# Editing a minibinder against an OmpH family outer membrane protein

The target was an OmpH family outer membrane protein from Alphaproteobacteria, or possibly one domain of it: MMKYVFVYFSVMVSACSVLAQEKAEVQALRVCVANLDGIQKPYREKIEDQLAHIAEGFKGEFSTLEASLKKEKSELDAIKQKLQENPKTPEPEGFQQRLKTFEKNVQEALKKEENKRQVLQQMVADVEMKFSEALKEALKEVSNQEGYHLILPRGGVLEAKQSLDCTAQVESRLSLKNDMIFDALKVKNG

The starting design was a helical minibinder of 66 residues: MSSNEKYKKRVAKYQRELERLDPGKVSEKKKKIILDDLRQIITKYELLGEPQEDIDAFERLRERYA

The predicted pose of the binder on its target:
Amino acid sequence: MMKYVFVYFSVMVSACSVLAQEKAEVQALRVCVANLDGIQKPYREKIEDQLAHIAEGFKGEFSTLEASLKKEKSELDAIKQKLQENPKTPEPEGFQQRLKTFEKNVQEALKKEENKRQVLQQMVADVEMKFSEALKEALKEVSNQEGYHLILPRGGVLEAKQSLDCTAQVESRLSLKNDMIFDALKVKNG
Amino acid sequence: MSSNEKYKKRVAKYQRELERLDPGKVSEKKKKIILDDLRQIITKYELLGEPQEDIDAFERLRERYA
Repeated sequence: MMKYVFVYFSVMVSACSVLAQEKAEVQALRVCVANLDGIQKPYREKIEDQLAHIAEGFKGEFSTLEASLKKEKSELDAIKQKLQENPKTPEPEGFQQRLKTFEKNVQEALKKEENKRQVLQQMVADVEMKFSEALKEALKEVSNQEGYHLILPRGGVLEAKQSLDCTAQVESRLSLKNDMIFDALKVKNG
Repeated sequence: MSSNEKYKKRVAKYQRELERLDPGKVSEKKKKIILDDLRQIITKYELLGEPQEDIDAFERLRERYA
């Protein structure tokens, strides 16, 4: 959710209207522009794909349980119908316990599914946090290595020369952090 | 606390969202997801013994998104 905000930088020259005055130290501003959306897109796609595979696995775990619960409900409903149609029919031995066990089993299945859903939600939050941290570190490392004072997102720049483009440098540095990012998607037993 | 109550609260929110959306503006991929979600909701409501009125509402949503 939180986006990195890069400060747009206006040209400083006009503010100083230098008229025969000695210049205070003026440092050359080193700026680059990075296509952050293009860098992030393949990571978001891979993360989404891996999360989808994990979700498919969780769904498979529950399908057999769902089938057995539907079968038991059908059998219990059939018994209830027969008892309603013929009130003199004695209730089968253990019927009330069977009902209680069914209700307990349904509640346990729902709790198990909710726990799995919470695990998946936590994995989403963790991988998003790790990706955000990795990108921030990659940007900082490129800045330090190349001496950039400012790295601007391409989406916030109307026009810039190709020579200012540091997309490949950021992308390369980020790729060194892939294990850190995708370790968050390792499934834990539970 | 009741996982049932937490679940039903989430479902009611989703139901309101689906009722607000125009199915004609929903992609086919998203429709598949919605229809599978509704199938699962109906099954769970049946297992929980929820009122038929509530189950019927989800069946109508399934028809609307089919």

The site lay on the target's helices, where hydrophobic residues such as L69, F102, V106 and L110 sat among charged ones such as K59, E66, E113, E114 and R117. The binder's first and second helices faced this surface. All structures and binding effects described here were computed, and none was measured in a laboratory.

Each step edited the parent, meaning the best design up to that point, and was compared with it.

## Step 1: R10K and E46Q

With R10K and E46Q, computed binding went down sharply. Binder R10, on the first helix, had formed a salt bridge with target E114 and packed against target R117 despite their like charges. Lysine kept the bridge but lost the packing, perhaps because it lacks arginine's flat guanidinium group. On the second helix, binder residue 46 only grazed target K73 in either form. The visible change was at position 10, but the edits were not separated, and neither was kept.

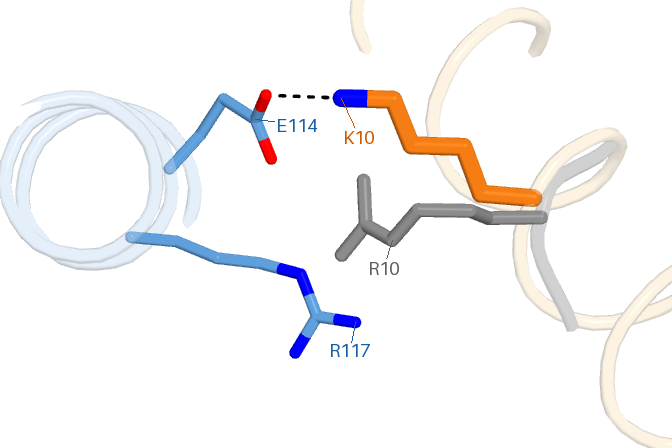
R10K near target E114 and R117, with the old side chain in gray, the new one in orange and target residues in blue. Only one of the repeated predictions is pictured each time, with dashes for its possible hydrogen bonds; the text follows the consensus of the predictions, so the two can differ.

## Step 2: L47E

L47E was predicted to impair binding severely. Binder L47, on the second helix, had nestled against target L69, F102 and V106 and the lysines K70 and K73. With glutamate, the binder could not be placed reliably. The nearby lysines might seem to invite an acid, but burying a charge among hydrophobic groups probably cost more than any salt bridge could repay. Leucine stayed.

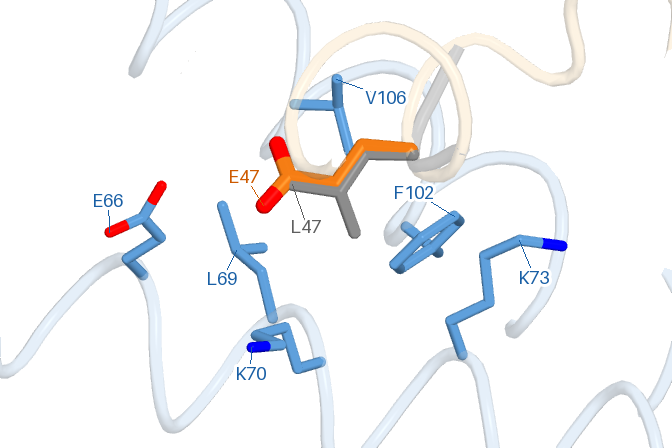
L47E laid onto the parent's pose, with target E66, L69, K70, K73, F102 and V106.

## Step 3: K44M

Predicted binding was stronger with K44M. Binder K44, a helical turn from L47, had rested on target L110 and paired with target E113. Methionine gave up that salt bridge, kept L110 and reached target F62. Elsewhere, binder Y7 met target L110, binder Q40 met target F62, and binder R10 took over the pairing with target E113. A flexible, uncharged chain apparently suited these hydrophobic surroundings better than lysine. This design became the parent.

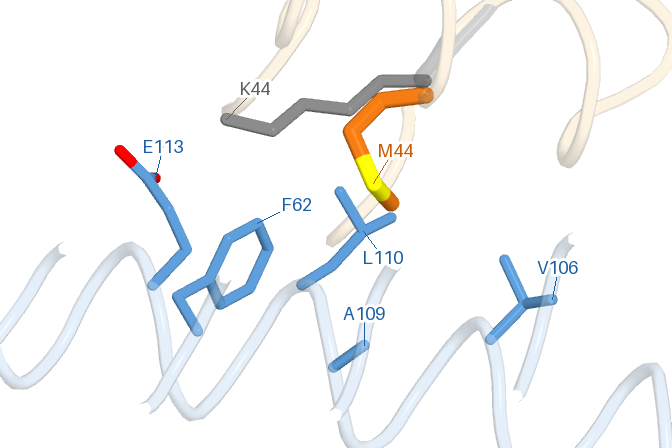
K44M with target F62, V106, A109, L110 and E113.

## Step 4: Y7W and Q40F

Together, Y7W and Q40F made computed binding go down. Tryptophan lay against target L110, as the tyrosine on the first helix had. On the second helix, binder Q40 had touched target F62, whereas phenylalanine settled against target E66, L110 and E113. Binder M44 lost target F62, and binder N4 lost its hydrogen bond to target Q107. Two enlarged side chains around L110 may have crowded the interface. The pair was discarded.

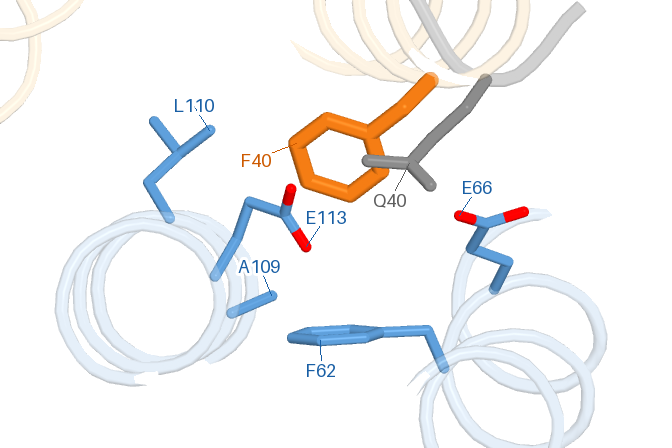
Q40F with target F62, E66, A109, L110 and E113.

## Step 5: R10K and Q40K

The combination of R10K and Q40K left predicted binding much weaker. Binder R10 had bridged target E113 and E114 while leaning on R117, and lysine retained only the E114 bridge. Binder K40 preserved the glutamine's contact with target F62 and paired with target E113. That replacement bridge did not rescue the design, although the share of each edit in the loss was unresolved. The parent was unchanged.

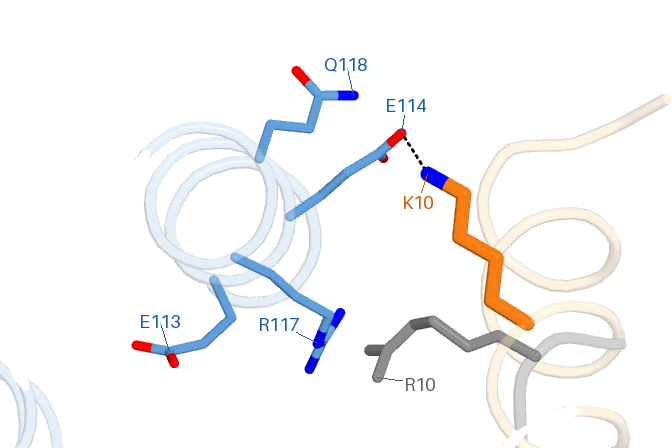
R10K with target E113, E114, R117 and Q118.

## Step 6: R10S and E46K

Computed binding fell steeply with R10S and E46K. The short serine lost the arginine's bridges to target E113 and E114 and only brushed R117. Binder K46 remained at the fringe of target K73, now with a like charge. Farther away, binder S27, K29 and K32 gained contacts with target E48, D49 and E56, respectively. These apparently could not offset the lost bridges, the charge reversal or both, and the edits were dropped.

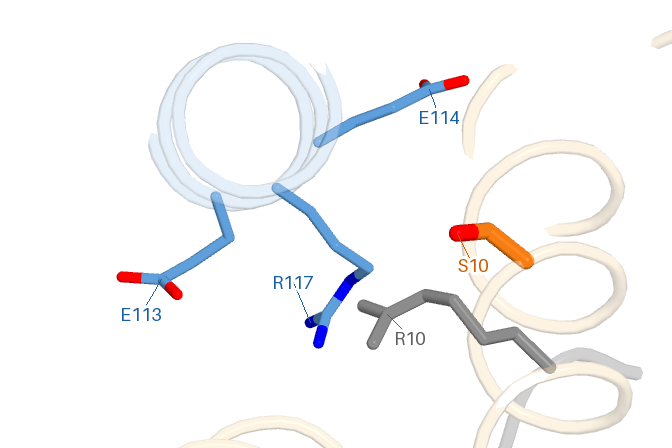
R10S with target E113, E114 and R117.

## Step 7: Y7W and L47R

Y7W with L47R was predicted to impair binding greatly. No dependable pose remained to compare with the parent's, where binder Y7 lay on target L110 and binder L47 occupied its hydrophobic pocket. Arginine would bring a positive charge into that pocket beside target K70 and K73, a plausible cause, though tryptophan may have contributed. Neither edit was retained.

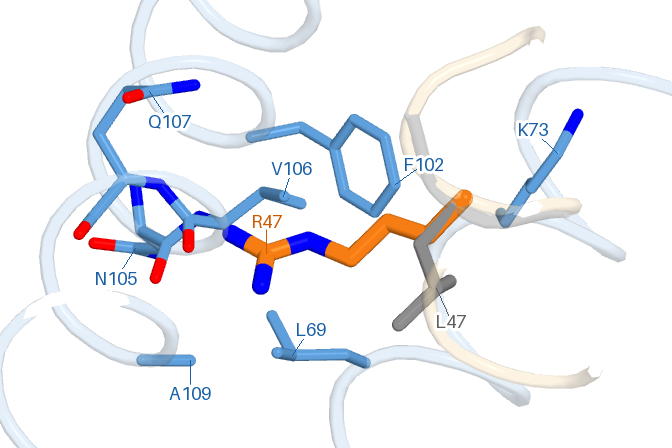
L47R laid onto the parent's pose, with target L69, K73, F102, N105, V106, Q107 and A109.

## Step 8: L47N

Predicted binding was far weaker with L47N alone. Leucine's fit against target L69, F102 and V106 again gave way to an uncertain pose. Asparagine is neutral and close to leucine in size, so charge could not be the whole explanation at this position. The pocket seemed to need a nonpolar surface, and the parent kept its leucine.

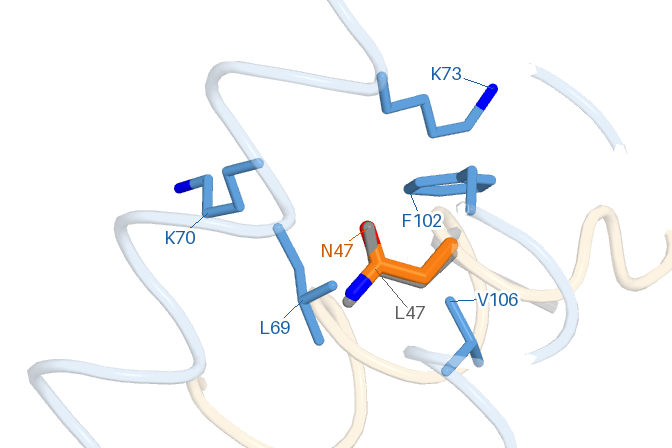
L47N laid onto the parent's pose, with target L69, K70, K73, F102 and V106.

## Step 9: D36A and E46Q

Computed binding was essentially unchanged by D36A and E46Q. Binder D36, on the second helix, had both touched target K59 and formed a salt bridge with it, and alanine kept only the touch. Binder residue 46 still skimmed target K73. The bridge appeared dispensable, as is common when charges are exposed to water. The tolerance of E46Q here also pointed toward R10K as the likelier cause in step 1. The parent remained in place.

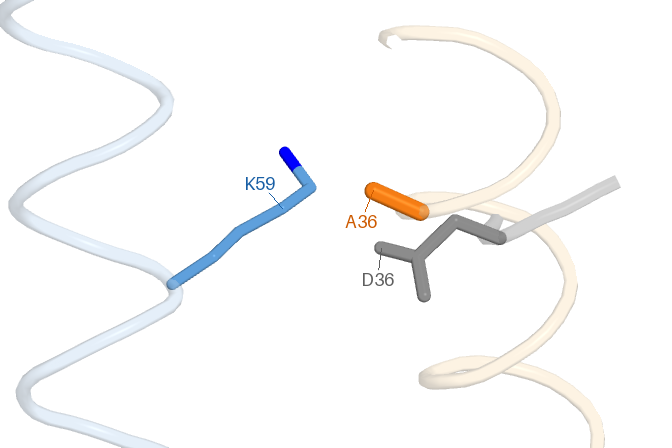
D36A beside target K59.

## Step 10: N4S and Y14F

The pair N4S and Y14F was predicted to improve binding. Near the start of the first helix, binder N4 had hydrogen-bonded to target Q107. Serine kept such a bond and added one involving the backbone, while binder S3 came to rest on target L110 and K111. Binder residue 14 had no lasting target contact before or after losing its hydroxyl. The smaller serine may have let the helix end approach more closely, but its effect was not isolated. Both edits passed into the new parent.

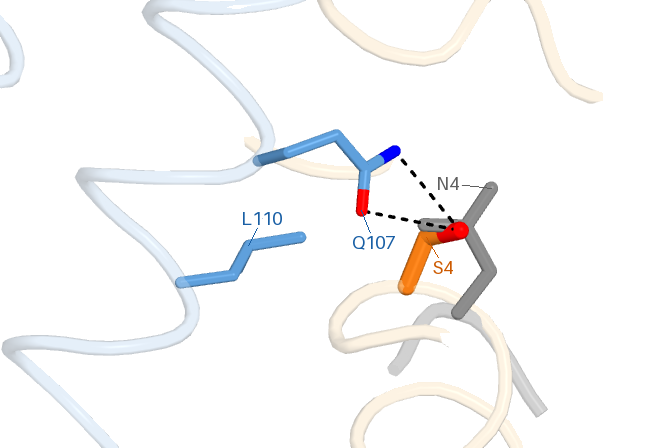
N4S with target Q107 and L110.

## Step 11: R39W and L47H

Computed binding dropped a long way with R39W and L47H. In the parent's second helix, R39 had paired with target E66, and L47 had lain against target L69, K70, K73 and F102. The variant had no trustworthy pose. Tryptophan could not form the salt bridge, and histidine put a rigid, polar ring in leucine's place. Either change could have mattered, and both were set aside.

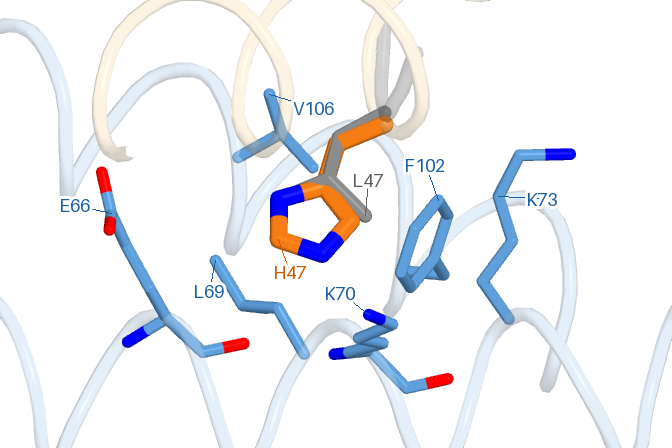
L47H with target E66, L69, K70, K73, F102 and V106.

## Step 12: R10A and Q40F

With R10A and Q40F, computed binding went up. Alanine surrendered the arginine's bridges to target E113 and E114 and its contact with R117, and simply packed on E114. Binder F40 kept the glutamine's contact with target F62 and extended to A109 and E113. The pose shifted: binder F14 reached target R117, binder Y7 reached target Q107, and binder S27 hydrogen-bonded to target E48. Binder S3 left target L110 and K111, and binder S4 lost its backbone bond to target Q107.

Earlier variants carrying Q40F or lacking R10 had fared worse, so context evidently mattered. Removing the long arginine may have allowed a pose in which the phenylalanine fitted better. The edits were carried forward together as the new parent.

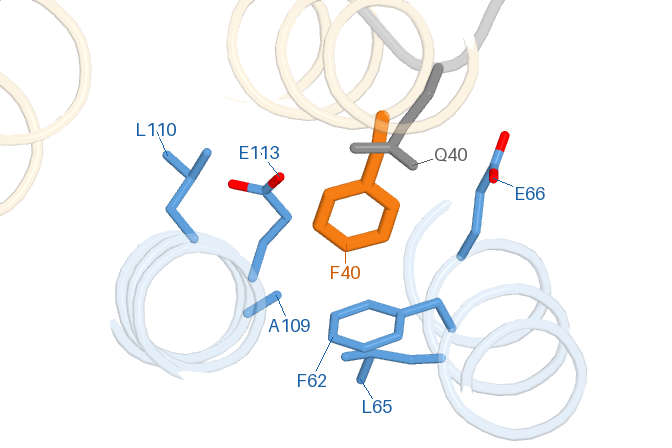
Q40F with target F62, L65, E66, A109, L110 and E113.

## Step 13: K32L and L47I

K32L and L47I weakened predicted binding considerably. Binder K32, on the second helix, had paired with target E56 near the like-charged K59, whereas leucine found no stable partner. Binder I47 retained target L69, K73, F102 and V106 but lost K70. Binder Y7 moved from target Q107 to E113, and binder A10 and D37 lost their packing on target E114 and E113, respectively. The missing bridge, isoleucine's different branching or both may have unsettled the fit. The parent stood.

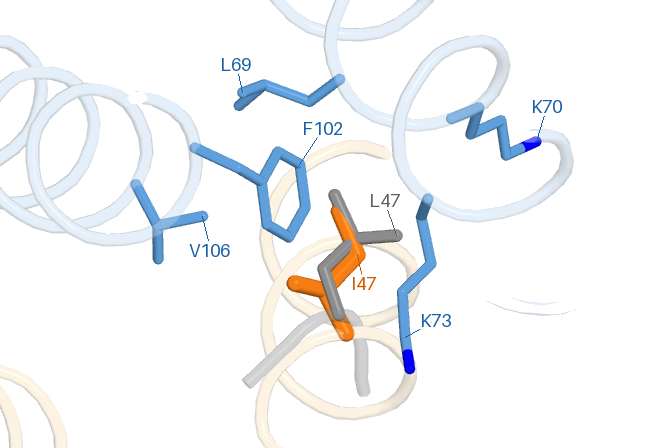
L47I with target L69, K70, K73, F102 and V106.

## Step 14: F14L and R62Y

F14L and R62Y made little difference to computed binding. Binder L14 packed on target R117 as phenylalanine had, suggesting that the contact did not require an aromatic ring. Binder residue 62, on the third helix, made no persistent target contact as arginine or tyrosine. The edits were not adopted.

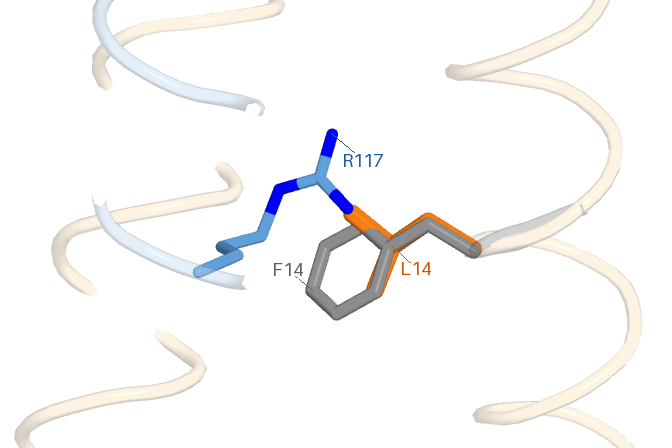
F14L beside target R117.

## Step 15: S3Y and S27N

Predicted binding was much weaker after S3Y and S27N. Binder S3 had hydrogen-bonded to target Q107, whereas tyrosine lay against target K111 and E114. In the binder's loop, asparagine lost the serine's hydrogen bond to target E48. Binder S4 picked up target Q107 and binder K6 paired with target E114, but binder Y7, A10 and F14 lost target Q107, E114 and R117, respectively. The larger residues may have disturbed the seating at opposite ends of the interface. Both serines stayed.

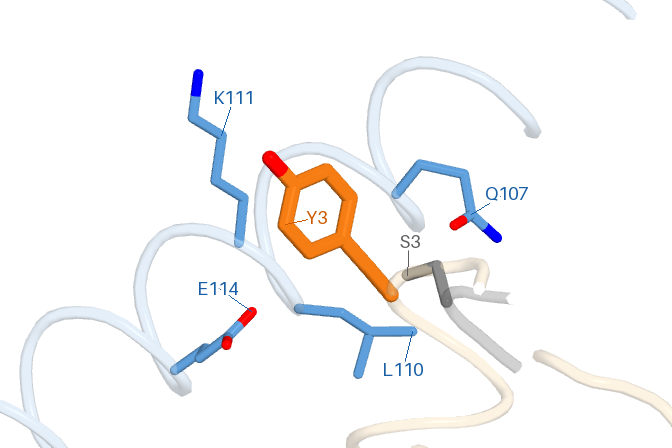
S3Y with the parent laid onto the new pose, showing target Q107, L110, K111 and E114.

## Step 16: F14L and M44F

F14L with M44F was predicted to impair binding heavily. Binder M44 had reached target L69, V106 and L110, but phenylalanine met only A109 and L110. The pose shifted, binder L14 lost target R117, and binder Y7, A10 and S27 lost target Q107, E114 and E48, respectively. Since F14L had been tolerated in step 14, the rigid ring at position 44 was the likelier cause. Neither edit was kept.

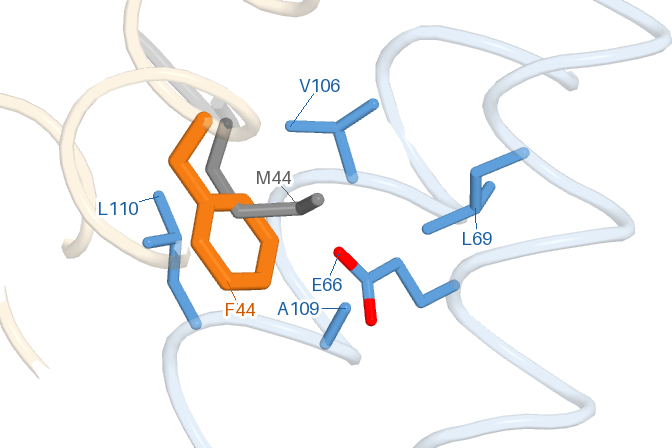
M44F with target E66, L69, V106, A109 and L110.

## The final design

The best design came from step 12 and carried N4S, R10A, Y14F, Q40F and K44M: MSSSEKYKKAVAKFQRELERLDPGKVSEKKKKIILDDLRFIITMYELLGEPQEDIDAFERLRERYA

Its predicted binding was far stronger than that of the starting design, and its interface was modelled with confidence.

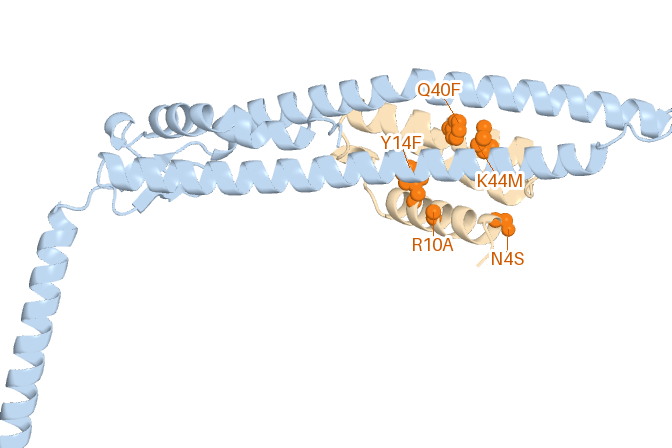
The final complex, with the target in pale blue, the binder in pale orange and side chains that differ from the start as orange spheres.

## What this target wants from a binder

The predictions favored a hydrophobic face on the binder's second helix. At its heart was L47, against target L69, F102 and V106, and every variant that replaced it had much weaker computed binding. Position 44 did best with flexible methionine, reaching target L69, V106 and L110. Binder F40 covered target F62 and A109, while binder Y45 and L48, both untested, completed the face.

On the first helix, the predictions favored Y7 against target Q107 and L110, alanine at position 10 when paired with F40, and phenylalanine or leucine at position 14 against target R117. At the edges, binder S3 and S27 supplied hydrogen bonds and binder K32 paired with target E56, although none was tested alone. The salt bridge from binder D36 appeared optional.

The clearest thing to avoid was a polar or charged side chain at position 47. Lysine or serine at position 10, tryptophan at 7 and phenylalanine at 44 were also suspect, though each was tried only alongside another edit. Overall, the predictions favored closely fitted nonpolar packing at the center, even at the cost of salt bridges.